# Mutating a nanobody against a DUF2267 domain-containing protein

The target is a DUF2267 domain-containing protein from Halalkalicoccus: MDESEFYDRVESRAEFGSEDEVLSITHATLRTLSERISEGQARDMADGQPRPIAESLTHHHGNPAEFSREEFAARIAVDDDVDADLEERDERILAVLGTLADAVGEEFSDMRNQLPGEFEELFVEAETEREIEN

The starting binder is a 122-residue nanobody: QVQLQESGGGLVQAGDSLRLSCTTSGSTSGILEMGWFRQAPGEEREFGASISGSGYTKYADSVKGRFTISRDNAKNTVYLQMNSLKAEDTAVYYCAAESVYELLPGGEYSYWGQGTQVTVSS

Co-folded model of the target and the binder:
Amino acid sequence: MDESEFYDRVESRAEFGSEDEVLSITHATLRTLSERISEGQARDMADGQPRPIAESLTHHHGNPAEFSREEFAARIAVDDDVDADLEERDERILAVLGTLADAVGEEFSDMRNQLPGEFEELFVEAETEREIEN
Amino acid sequence: QVQLQESGGGLVQAGDSLRLSCTTSGSTSGILEMGWFRQAPGEEREFGASISGSGYTKYADSVKGRFTISRDNAKNTVYLQMNSLKAEDTAVYYCAAESVYELLPGGEYSYWGQGTQVTVSS
């Protein structure tokens, strides 16, 4: 999956007002995820991914920050340069995580299984929510 | 889009140190790489240093060992620490960014600051 296909799949899974909004939430989510997981997990997921995706996944260095599911969303909101309401942003975050799960496969599941239960529920929902189908 | 603002330029003596700052704003989550370039009067703009989103640094041969690029993600700021300055370092220093919002062929930088003057006197 190249970066263009990655962005197209994100856009197909939630409502967006522009392609810039797709780019914003994609990279805000991936950078914030990089803060919550170990460098090893980040590299494993970034391996074989297109450069923009890999760079955001490996953005953070050092020990993972230990923050809640709510703080995960709050940190993304700081980086996401779009005024979206909470429900809108949550749906967009799921779109990014679901696309990442499809792109990465097994390494996403390995990462998910090592996180607290509140994250596990979020990421399981992301893996089971695919494209918006008509 | 991405906006870049340089600061920290000025007049210094040869052998002095100076730290430049570049603060980014706007759609900063899409930034893939930040760089510092410089342009002396009548010359072409030349690469100085860069730092990728993943933290990879790269330096031009002319500044290796004297300049250090670093970043502070919490402040959306990239720094250029310039040590052992020489008269030939006199230039306007530009901050630049490569961003997903406008990718150029060959990894060229699509966003540029207005520049900050560094003058090194003998």

The site is mostly helical. The target's Leu23, His27 and Pro52 offer packing surface among the charged Asp20, Arg31, Arg51 and Glu55, while loops contribute His59, His61 and Asp81.

All structures and rankings here are computed, and none has been checked by experiment. Each variant is compared with its parent, the best design so far. Mutations are always in the nanobody, which is numbered sequentially rather than by an antibody scheme.

## S29K and V100I

With S29K and V100I, the variant ranks far lower and has no reliable pose. In the parent, Ser29 of CDR1 rests against the target's His27 and Ala28, and Val100 of CDR3 against Leu23, His27 and Pro52. Both replacements are larger, so either may crowd this surface.

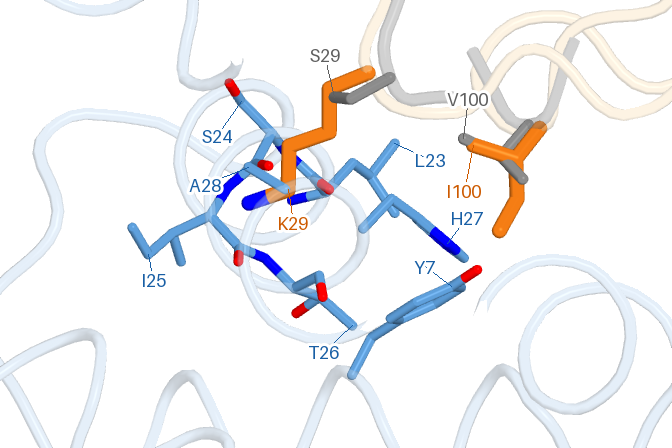
S29K and V100I laid onto the parent's pose near the target's Leu23, His27 and Ala28, with old side chains gray, new ones orange and target residues blue. In every panel, a dashed line is a polar contact in that particular model; the text counts only contacts that most of the models share.

## G26H and G53T

G26H with G53T makes the modelled interaction stronger, and this variant becomes the parent. Position 26 in CDR1 only grazes the target's Asp81, before and after. In CDR2, Gly53 offers just backbone hydrogen bonds to the target's Glu55 and His59, whereas Thr53 bonds to Arg31 and His59 through its hydroxyl and lies against Glu55. That makes threonine the likelier contributor, although the mutations are not separated.

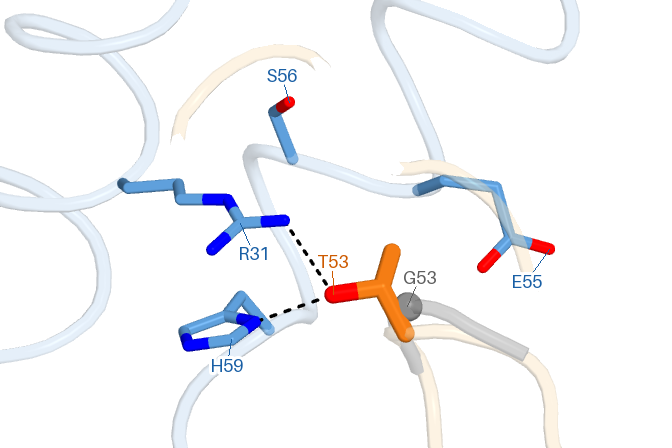
G53T among the target's Arg31, Glu55 and His59.

## E33Y and S52E

The pair E33Y and S52E ranks much lower, leaving the binder's placement uncertain. Tyrosine cannot reproduce the salt bridge from Glu33 of CDR1 to the target's Arg51. Ser52 of CDR2 only brushes the target's Glu55, and glutamate there could bring like charges together.

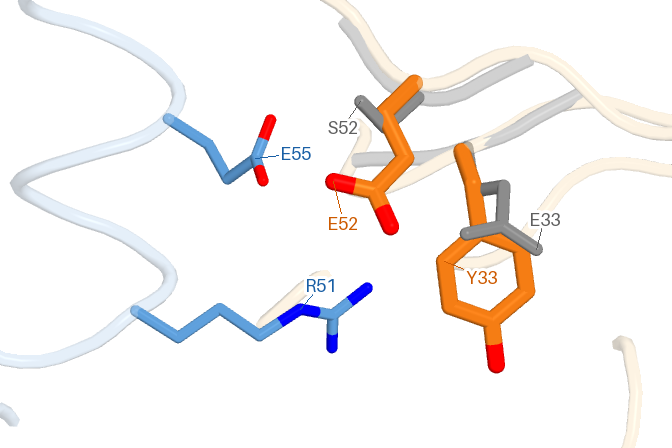
E33Y and S52E laid onto the parent's pose beside the target's Arg51 and Glu55.

## T53R and Y101R

Under T53R and Y101R, the modelled interaction gets far weaker, with no dependable pose. Arginine replaces the hydroxyl of Thr53 with a long, positive side chain near the target's own Arg31. CDR3 also loses Tyr101, which lies against the target's Asp20 and Leu23 and hydrogen-bonds to the Ser24 backbone.

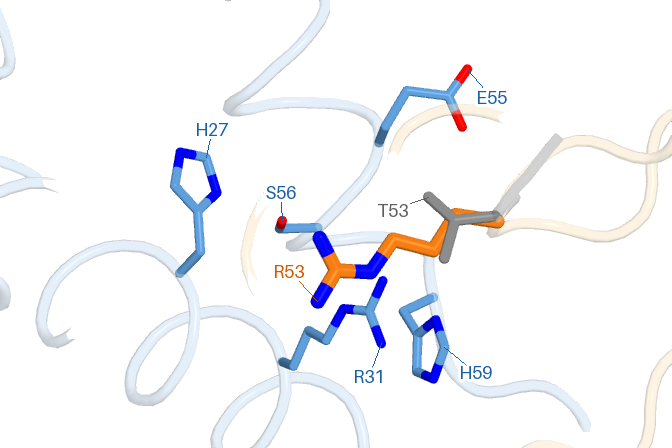
T53R laid onto the parent's pose near the target's Arg31, Glu55 and His59.

## S29D and S52R

Combining S29D and S52R ranks far lower and yields no convincing complex. Aspartate puts a charge where Ser29 fits against the target's His27 and Ala28. Arg52 could in principle pair with the target's Glu55, but it may be too bulky, or any benefit may be masked by Asp29.

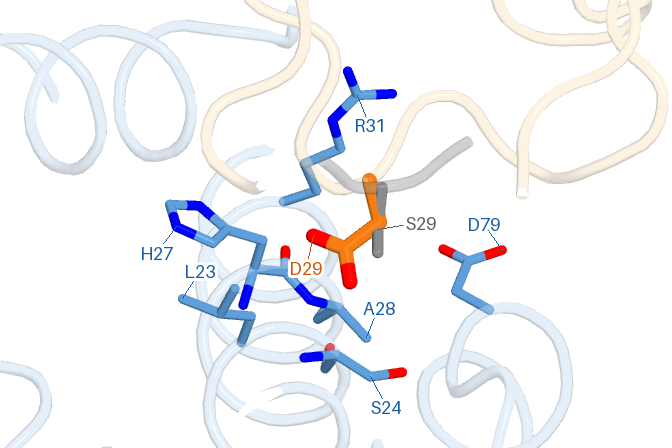
S29D laid onto the parent's pose near the target's His27, Ala28 and Arg31.

## I31P and S54N

I31P with S54N weakens the modelled interaction sharply, and the pose is unresolved. Ile31 of CDR1 hydrogen-bonds to the target's Arg31 through its backbone, which proline could distort. Ser54 of CDR2 bonds to the target's Glu55 and His61 and sits against Thr58, an arrangement that the larger asparagine may not fit.

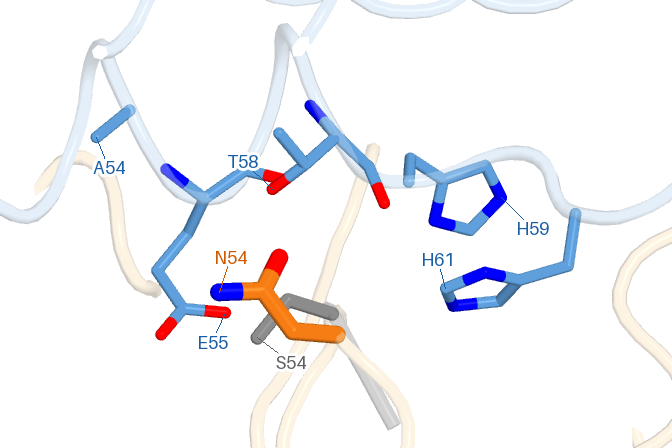
S54N laid onto the parent's pose near the target's Glu55, Thr58 and His61.

## H26G and E98D

The variant carrying H26G and E98D ranks far lower, without a trustworthy pose. Glycine restores the starting residue at a position that hardly meets the target, so suspicion falls on CDR3. There Glu98 forms a salt bridge with the target's Arg51, and aspartate, one carbon shorter, may struggle to reach.

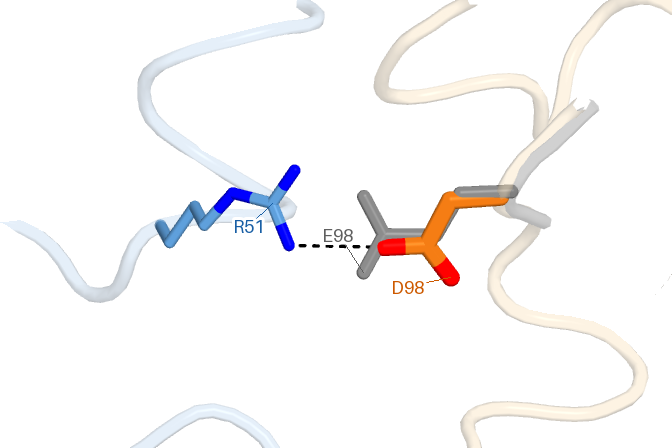
E98D beside the target's Arg51.

## I31D and T53L

After I31D and T53L, the modelled interaction is much weaker and no reliable placement emerges. Leucine lacks the hydroxyl that links Thr53 to the target's Arg31 and His59. Ile31 contacts the target through its backbone, so any harm from aspartate may be indirect, perhaps through the shape of CDR1.

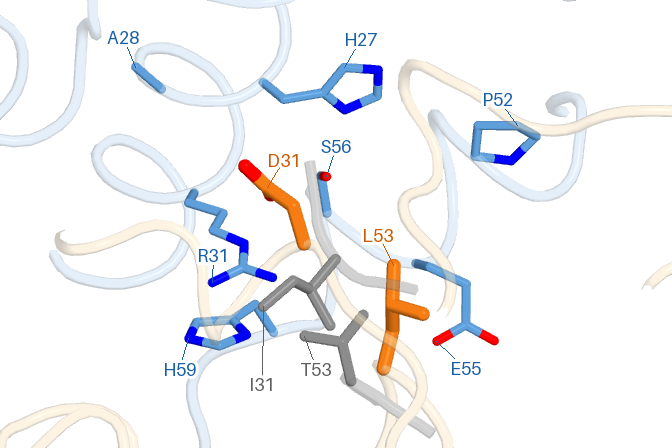
I31D and T53L laid onto the parent's pose near the target's Arg31, Glu55 and His59.

## T53L and V100I

Pairing T53L with V100I also ranks far lower, with the pose in doubt. Position 53 again loses its polar contacts, while isoleucine adds bulk where Val100 meets the target's Leu23 and His27. Each mutation has now fared poorly with different partners, which casts suspicion on both without isolating either.

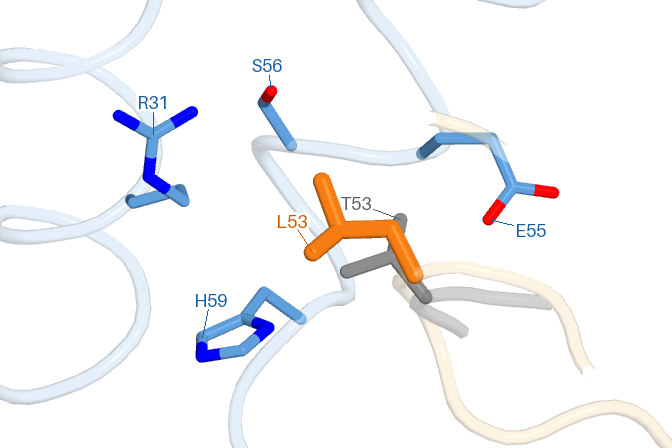
T53L among the target's Arg31, Glu55 and His59.

## S29Y and E98D

S29Y and E98D together rank lower, and the nanobody adopts a different pose. Whereas Ser29 lies against the target's His27 and Ala28, Tyr29 contacts Asp20, Glu21 and Asp79 and hydrogen-bonds to the Glu21 backbone. The salt bridge from position 98 moves from the target's Arg51 to Arg31. These contacts belong to a rearranged complex and cannot be counted as additions to the parent's interface.

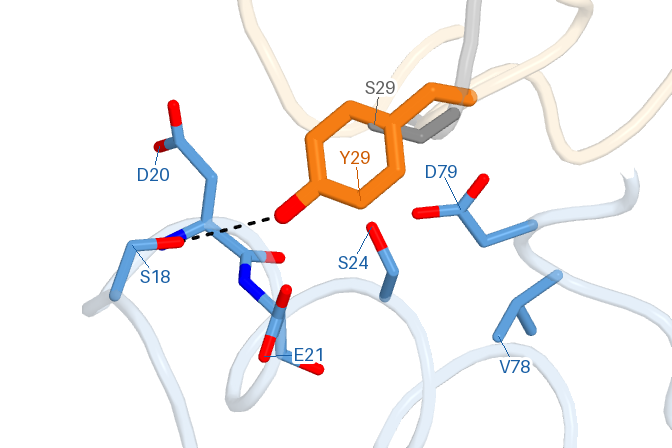
S29Y near the target's Asp20, Glu21 and Asp79, with the parent laid onto the new pose.

## S27V and S52T

The modelled interaction gets weaker with S27V and S52T. Ser27 of CDR1 only skims the target's Asp81, while Val27 rests against it and makes a backbone hydrogen bond. Thr52 stays at the margin, near the target's Arg51 and Glu55. The contacts do not explain the decline.

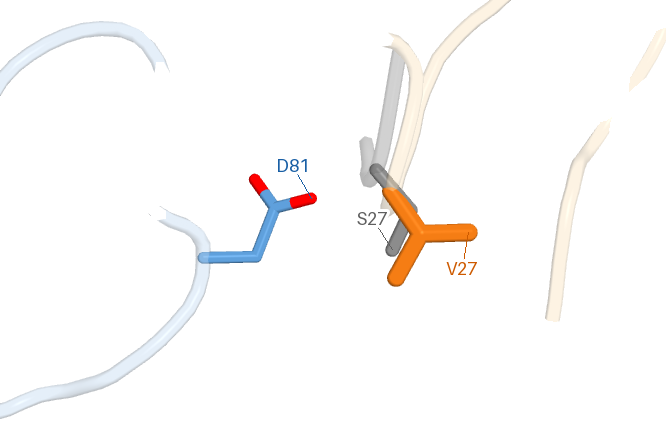
S27V beside the target's Asp81.

## S54T and Y101D

S54T with Y101D ranks much lower and gives no credible pose. Threonine keeps the hydroxyl of Ser54, but its methyl group may crowd the target's Glu55 or Thr58. Aspartate removes the ring of Tyr101 and introduces a negative charge near the target's Asp20.

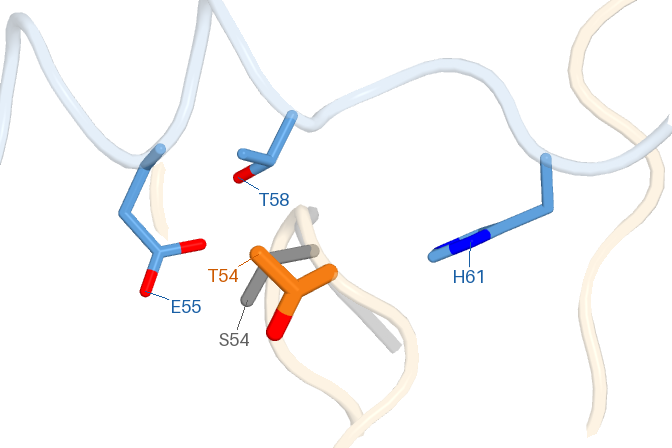
S54T laid onto the parent's pose near the target's Glu55, Thr58 and His61.

## L32F and Y101P

With L32F and Y101P, the modelled interaction becomes far weaker and the binder cannot be placed with confidence. Leu32 of CDR1 leans on the target's Pro52, where a rigid phenyl ring may fit poorly. Proline gives up the packing and hydrogen bond of Tyr101 and also constrains the CDR3 backbone.

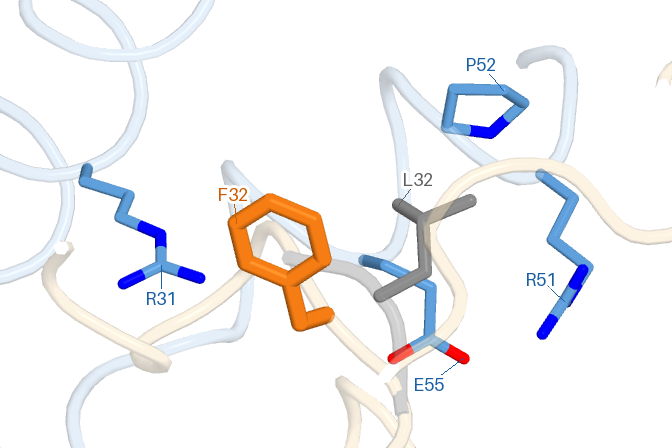
L32F laid onto the parent's pose near the target's Arg31, Arg51 and Pro52.

## T28W and Y101E

The T28W and Y101E variant ranks far lower, again lacking a reliable pose. Thr28 of CDR1 makes a backbone hydrogen bond to the target's Arg31, which bulky tryptophan could disturb. Glutamate replaces Tyr101 with an acid near the target's Asp20. Since positive, negative and neutral replacements all accompany losses, the missing tyrosine is a plausible common cause.

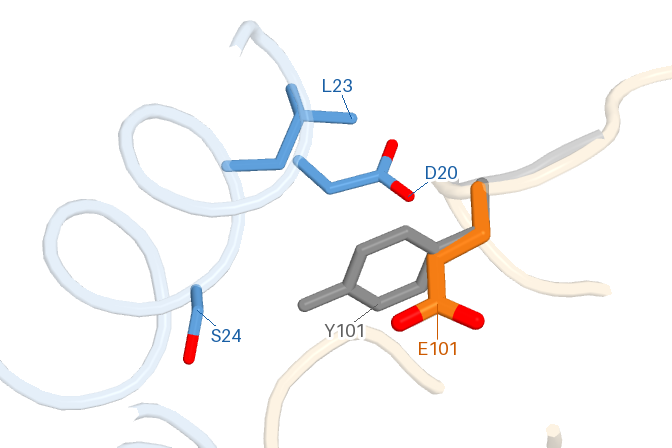
Y101E laid onto the parent's pose near the target's Asp20, Leu23 and Ser24.

## T53S and E98R

T53S with E98R makes the modelled interaction much weaker, and the pose is uncertain. Serine retains the hydroxyl that Thr53 presents to the target's Arg31 and His59. Arg98, however, reverses the charge that pairs with the target's Arg51, making it the more probable cause.

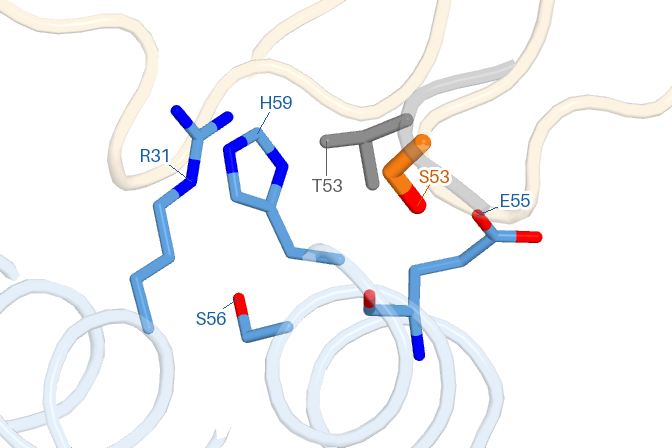
T53S laid onto the parent's pose near the target's Arg31, Glu55 and His59.

## L32I and T53S

L32I and T53S rank higher, and both are carried forward. Where Leu32 meets only the target's Pro52, Ile32 also lies against Arg51 and Glu55. Ser53 keeps the hydrogen bonds to the target's Arg31 and His59 and the packing on Glu55. It also regains the backbone bonds that glycine makes to Glu55 and His59, and adds a bond to the Glu55 backbone. Losing the methyl group may let CDR2 settle closer, though neither mutation can be credited alone. Serine is evidently tolerated here, which strengthens the case against E98R.

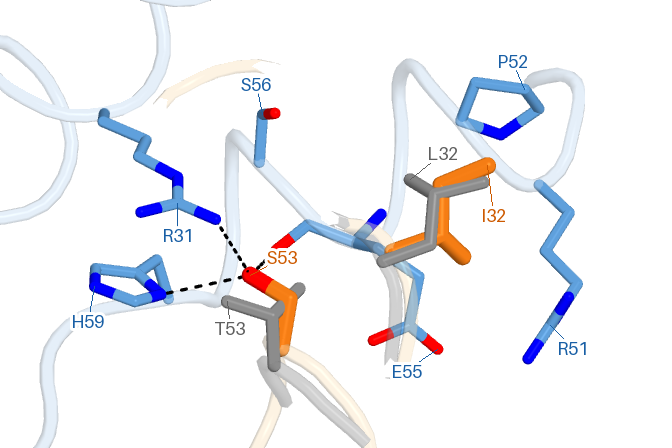
L32I and T53S among the target's Arg31, Arg51, Pro52, Glu55 and His59.

## The resulting design

The best design carries G26H, L32I and G53S. It ranks far higher than the starting nanobody, although its predicted interface is only moderately confident.

Its sequence is: QVQLQESGGGLVQAGDSLRLSCTTSHSTSGIIEMGWFRQAPGEEREFGASISSSGYTKYADSVKGRFTISRDNAKNTVYLQMNSLKAEDTAVYYCAAESVYELLPGGEYSYWGQGTQVTVSS

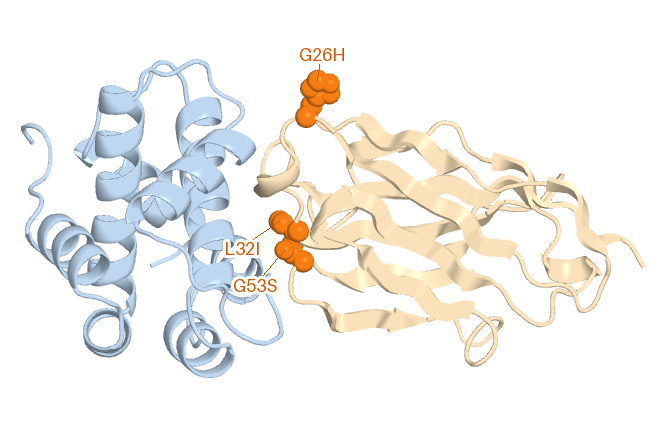
The whole final complex, with the target pale blue, the binder pale orange and side chains that differ from the start as orange spheres.

## What the predictions favor

Because the mutations come in pairs, these preferences are inferences. The predictions favor small hydroxyl side chains in CDR2. Ser53 links the target's Arg31, Glu55 and His59, Ser54 engages Glu55, Thr58 and His61, and Ser52 bonds to Glu55 in the final model. The framework residues Arg71 and Asn73 add hydrogen bonds to the target's His59.

The target's Arg51 calls for acidic partners, supplied by Glu33 and Glu98. Its Arg31 is held by the CDR1 backbone at positions 28, 29 and 31, with a small serine preferred at 29, while Ser27 bonds to the target's Asp81. Packing comes from Ile32 over the target's Pro52, Val100 against Leu23, His27 and Pro52, and Tyr101 against Asp20 and Leu23. His26 is retained without a clear role.

The changes to avoid are those that accompany lower rankings: bulk or charge at positions 29, 52 and 53, larger residues at 28, 54 and 100, proline or aspartate at 31, valine at 27, phenylalanine at 32, and any tested replacement of Glu33, Glu98 or Tyr101.